# Nanobody variants against an Acetobacteraceae lytic transglycosylase domain-containing protein

The target was a lytic transglycosylase domain-containing protein from Acetobacteraceae.

Target sequence: MTGLDLTQFKNLIIRPALDCLRLQSEAAVNLVTATALVESSLCYLQQMEDGPAIGLFQMEPRTHDDLYENFLNFRPDLLQKMQLIAGCSKPSAIEMIHNLLYAAAMCRLCYLRAKDPLPEASDALALAVYHKVHYNTIAGKADIKRNLPLFEAAIHA

Starting nanobody, numbered sequentially: QVQLQESGGGLVQAGGSLRLSCAASERLFGVIIMGWYRQAPGKEREFVATISAGDITNYADSVKGRFTISRDNAKNTVYLQMNSLKPEDTAVYYCAAILYYRGVWGVYWGQGTQVTVSS

Every structure and binding outcome described here was predicted by computation, and none was measured.

## Round 1: I33->R

In the binder's CDR1, I33 rested against target L84. With arginine there, the design ranked far higher than the start and became the reference. R33 kept the L84 contact, reached target G87 and hydrogen-bonded to the backbone of L84 and I85. Carbonyls at a helix end often lack partners, which probably explains the value of a long hydrogen-bond donor.

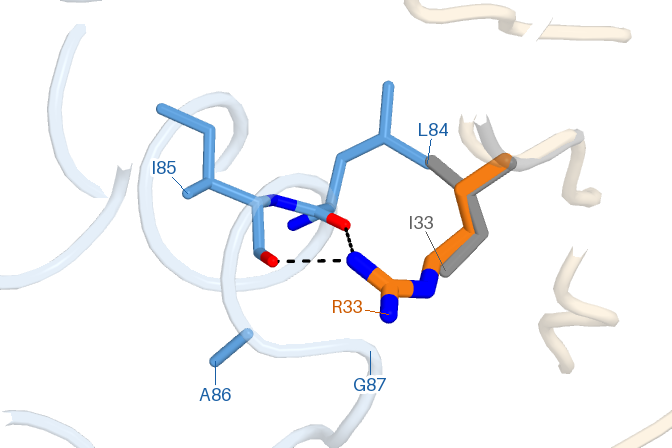
I33->R, with the old side chain in gray, the new one in orange and target L84, I85, A86 and G87 in blue. Here and below, any dashes link polar atoms that lie close in one sampled model; the description keeps to bonds found in a majority of the models.

## Round 2: I98->R

Arginine next replaced I98 in CDR3, which lay against target L84 and I85. Predicted affinity was far lower, and I98 stayed. The variant could not be placed reliably, but burying a charge among those aliphatic side chains would plausibly be costly.

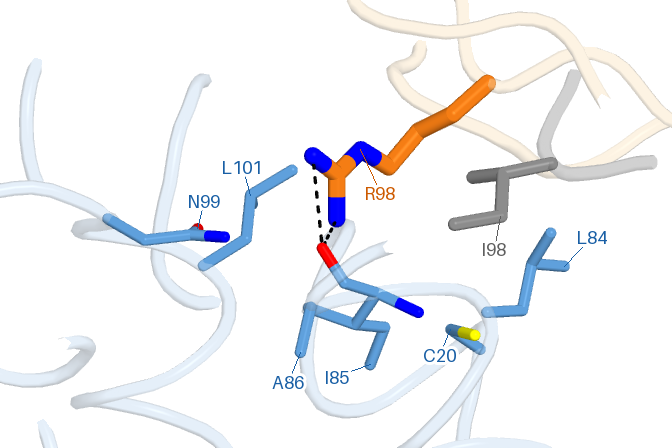
I98->R near target C20, L84, I85 and L101.

## Round 3: W105->L

W105 in CDR3, which touched target P16, became leucine. The mutation was predicted to strengthen binding greatly and joined the reference. L105 contacted target P16, C20 and L101 and formed a main-chain hydrogen bond with C20. The smaller side chain may have let the loop settle closer.

Elsewhere, binder Y100 gained contact with target P16, and binder Y37 traded its hydrogen bond to the L84 backbone for one to Q83 while packing against L84. Binder R33 stopped packing against L84, and binder R45 lost its backbone hydrogen bond to target Q80.

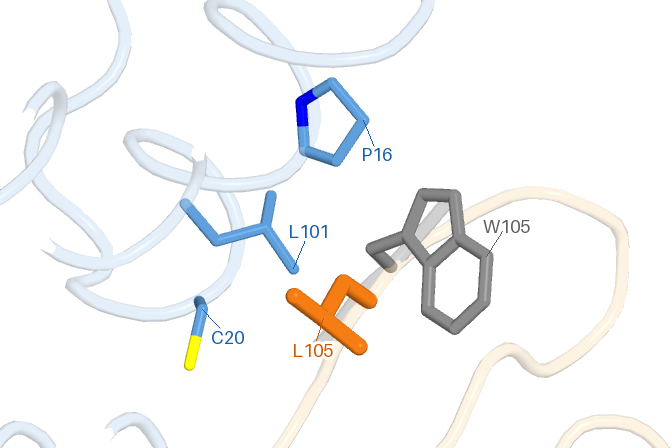
W105->L beside target P16, C20 and L101.

## Round 4: Y100->L

Leucine was substituted for Y100, the CDR3 residue now leaning on target P16. This variant ranked lower and was dropped. L100 made no lasting target contact, although binder R45 regained its bond to Q80. The aromatic ring probably offered the proline a broad face that leucine could not.

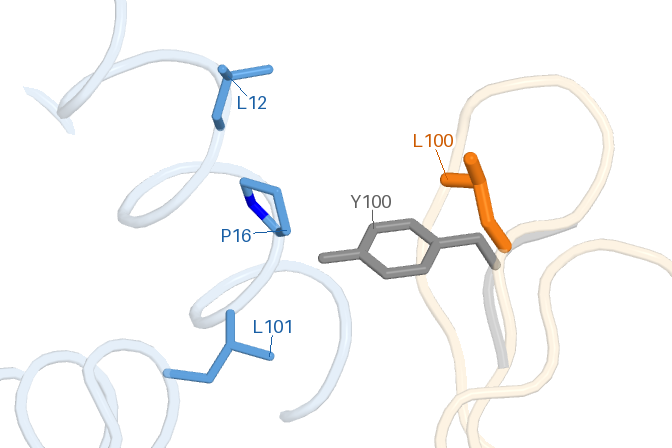
Y100->L with target L12, P16 and L101.

## Round 5: I98->W

Binder I98, still against target L84 and I85, was changed to tryptophan. The change was predicted to be strongly deleterious, so the reference stood. No dependable binding mode emerged. The indole may have been too large, suggesting that hydrophobicity alone was insufficient here.

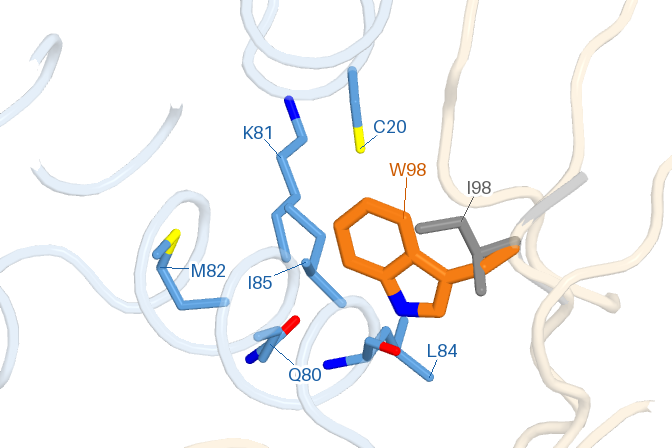
I98->W, overlaid on the reference pose, near target C20, K81, L84 and I85.

## Round 6: M34->N

M34 in CDR1, which had no stable contact with the target, became asparagine. The mutation was predicted to be neutral and was not kept. N34 also stayed out of the interface, which likely accounts for the result.

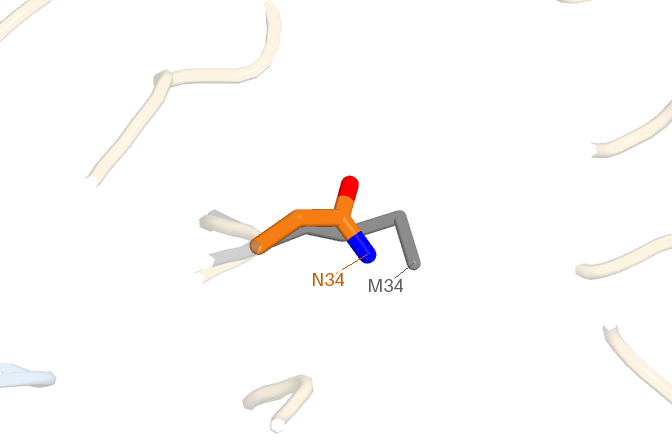
M34->N, with no target residue close enough to show.

## Round 7: F29->T + M34->N + D55->G

M34->N was combined with mutations of F29 in CDR1 and D55 in CDR2; none of the original residues engaged the target steadily. The design ranked about level with the reference, which was retained. The replacements made no steady contacts either, suggesting that these positions contributed little to recognition.

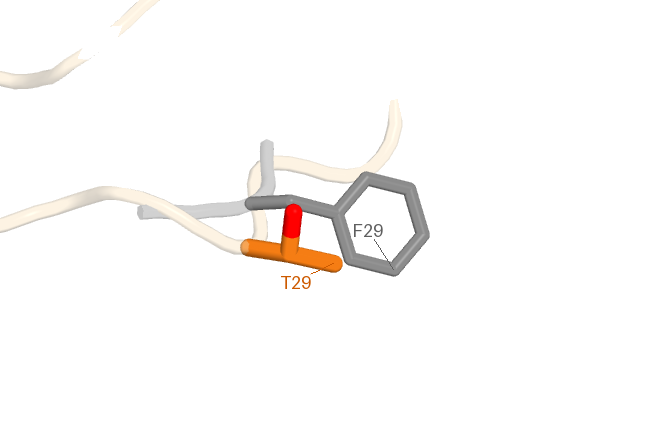
F29->T, with no target residue within drawing range.

## Round 8: V104->R

V104 in CDR3, which touched target D19, was exchanged for arginine. Predicted affinity was essentially unchanged, and valine remained. R104 formed a salt bridge with D19, but the cost of removing water from both charges may have cancelled their attraction.

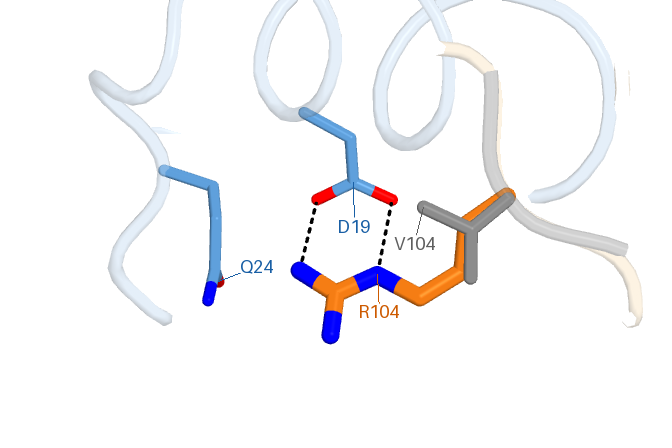
V104->R beside target D19 and Q24.

## Round 9: F29->T + D55->G + I98->L

Of these binder residues, only I98 had steady target partners, L84 and I85. The combination was predicted to boost binding, and all three mutations entered the reference. L98 kept the same partners, while T29 and G55 had none. Since the latter two had been part of the neutral set in round 7, leucine was the likeliest cause. Its shape may have fitted better, although the contacts did not explain the gain.

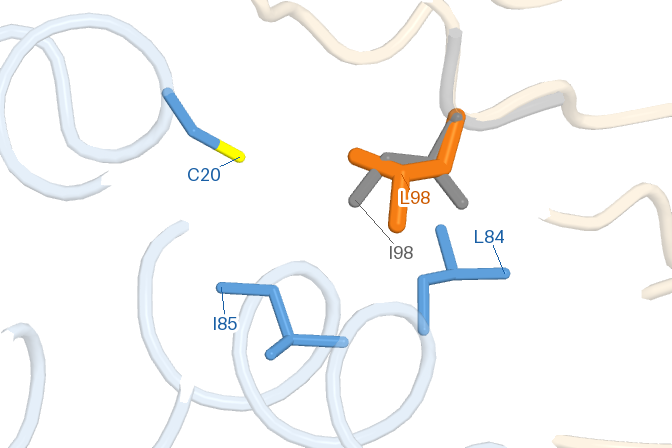
I98->L against target C20, L84 and I85.

## Round 10: R33->I + Y100->S + L105->I

In the reference, binder R33 bonded to the backbone of target L84 and I85, Y100 met P16, and L105 sat against P16, C20 and L101. The triple mutant ranked far lower and was discarded. I33 touched only L84, S100 lost contact, and I105 kept only P16, without the main-chain bond to C20. Rounds 1 and 4 suggested that losing both the arginine and the ring mattered, but the shares could not be separated.

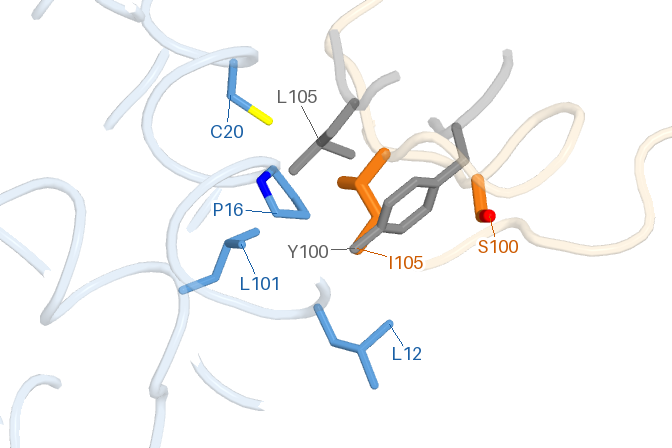
Y100->S + L105->I with target L12, P16, C20 and L101.

## Round 11: L98->F + Y100->F + L105->T

These CDR3 mutations replaced L98, on target L84 and I85; Y100, on P16; and L105, on P16, C20 and L101. Together they were predicted to diminish binding sharply, and none was kept. F98 added contacts with target C20 and L101, and F100 also reached L101. T105, however, retained only P16 and lost the main-chain bond, while binder V104 left target D19. Poorer seating at 105 or crowding at 98 may have outweighed the added contacts.

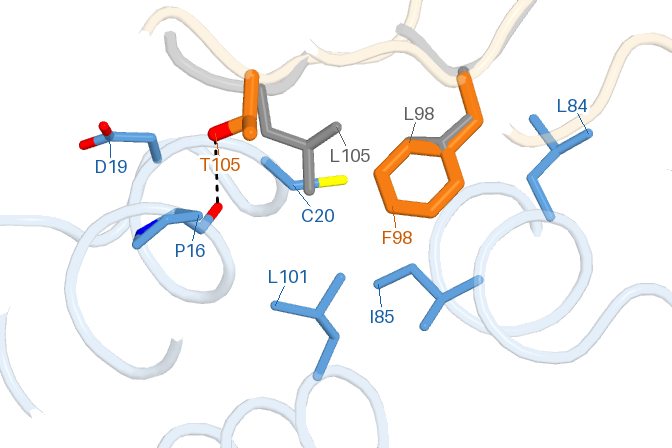
L98->F + L105->T among target P16, D19, C20, L84, I85 and L101.

## Round 12: R33->F + A96->L + L98->D

All three binder positions converged on target L84: R33 bonded to its backbone, while A96 and L98 packed against it. Predicted affinity was much lower, leaving the reference in place. No trustworthy complex was obtained. Lost hydrogen bonds, extra bulk at 96 and a buried carboxylate were all possible causes.

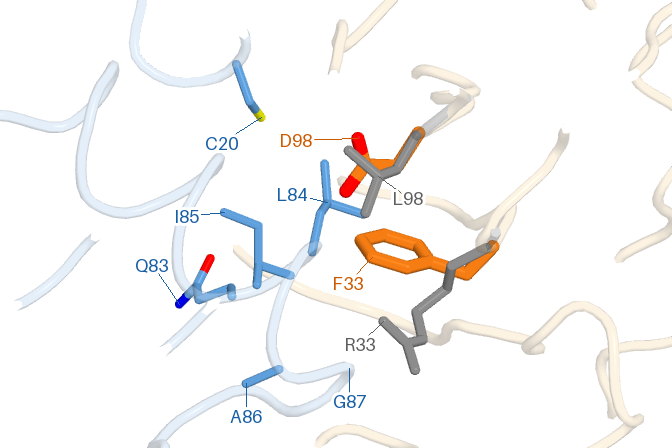
R33->F + L98->D, superimposed on the reference pose, near target C20, L84, I85 and G87.

## Round 13: L105->I

Binder L105, in contact with target P16, C20 and L101, was now changed to isoleucine on its own. This was predicted to weaken binding greatly, so leucine stayed. I105 touched only L101 and lacked the main-chain bond to C20. Among other shifts, binder Y100 lost P16 and binder Y37 lost its bond to Q83. Branching next to the backbone may have kept the loop from seating, even with side-chain size conserved.

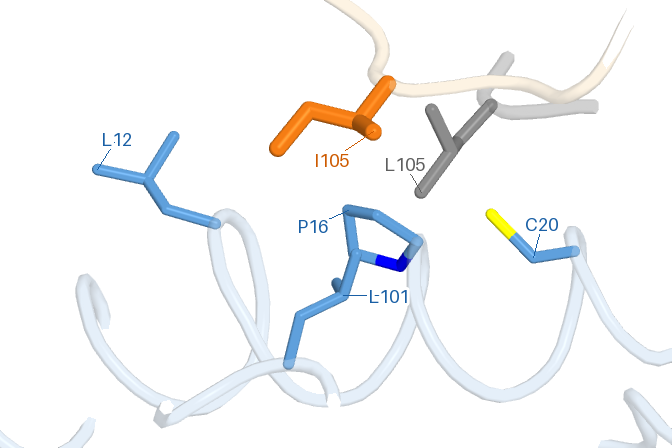
L105->I beside target L12, P16, C20 and L101.

## Round 14: N58->K

Lysine replaced N58 in CDR2, a neighbour of target C88. The variant ranked about the same and was not adopted. K58 touched both G87 and C88 but found no salt bridge, so it probably added little along this target loop.

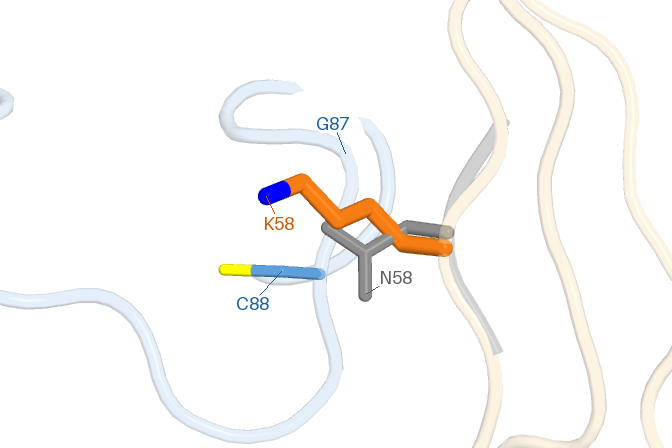
N58->K next to target G87 and C88.

## Round 15: G106->D

G106 in CDR3, which only grazed target C20, became aspartate. The predicted effect was neutral, and glycine was retained. D106 formed a salt bridge with target R22. As in round 8, competition from water may have left the ion pair with little net value.

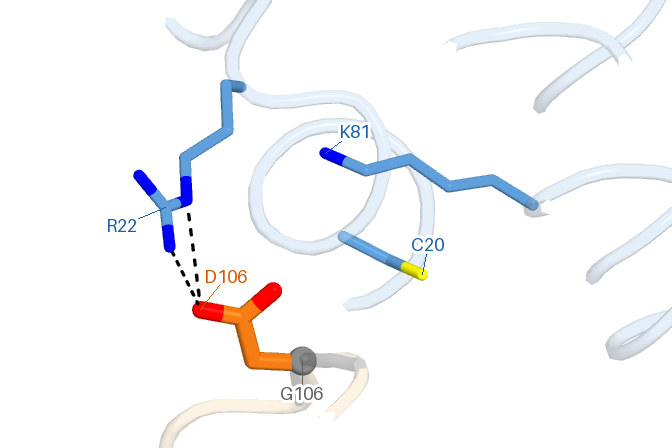
G106->D near target C20, R22 and K81.

## Round 16: T50->Y + L105->R + V107->A

Binder T50 hydrogen-bonded to the backbone of target G87, L105 nestled against P16, C20 and L101, and V107 touched L84. With all three replaced, the design ranked far lower and was set aside. Its placement was too uncertain to assign contacts. A charge at the nonpolar site around 105 was a plausible cause, as were bulk at 50 and lost packing at 107.

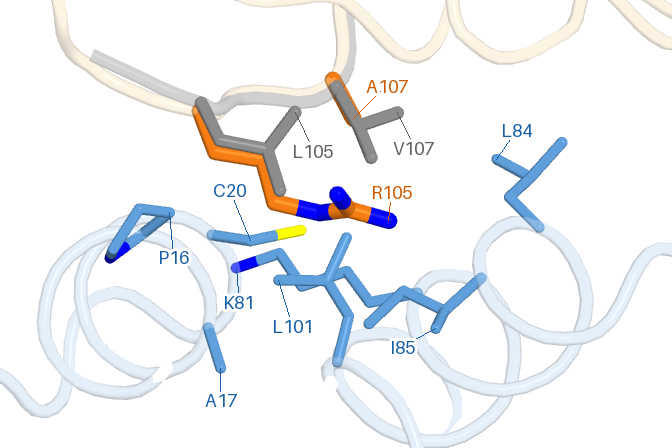
L105->R + V107->A, laid over the reference pose, near target P16, C20, L84 and L101.

## What the predictions favored

The best design was the reference from round 9, carrying F29->T + I33->R + D55->G + I98->L + W105->L. It ranked far higher than the start, and its interface was predicted with confidence.

Final sequence: QVQLQESGGGLVQAGGSLRLSCAASERLTGVIRMGWYRQAPGKEREFVATISAGGITNYADSVKGRFTISRDNAKNTVYLQMNSLKPEDTAVYYCAALLYYRGVLGVYWGQGTQVTVSS

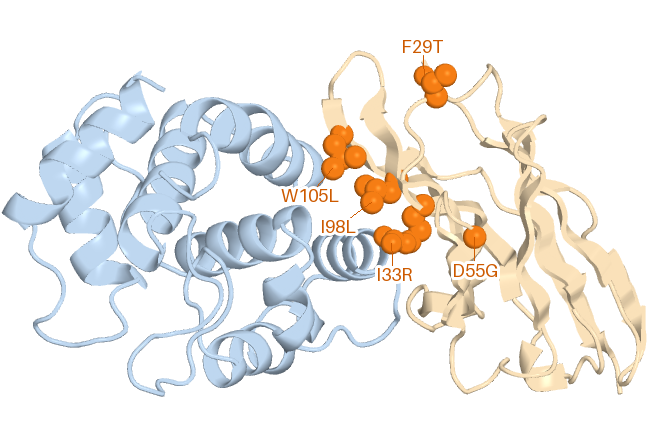
The final complex, with the target in pale blue, the binder in pale orange and side chains differing from the start as orange spheres.

The predictions favored a binder that paired with the target's backbone and fitted its nonpolar helical surface closely. This meant arginine at binder position 33 to bond with the L84 and I85 backbone, leucine at 98 against those same residues, and leucine at 105 against P16, C20 and L101. At 100, an aromatic tyrosine over P16 was preferred to leucine. Binder A96 and V107 added packing on L84, framework Y37, F47 and W109 met the stretch from target Q80 to S89, and binder T50 bonded to G87, though none of these was varied alone.

The predictions argued against arginine or tryptophan at 98 and against tryptophan or isoleucine at 105, suggesting that both sites need a medium-sized nonpolar side chain of the proper shape. Added charges at 58, 104 and 106 were tolerated but brought no predicted gain, even where they formed salt bridges.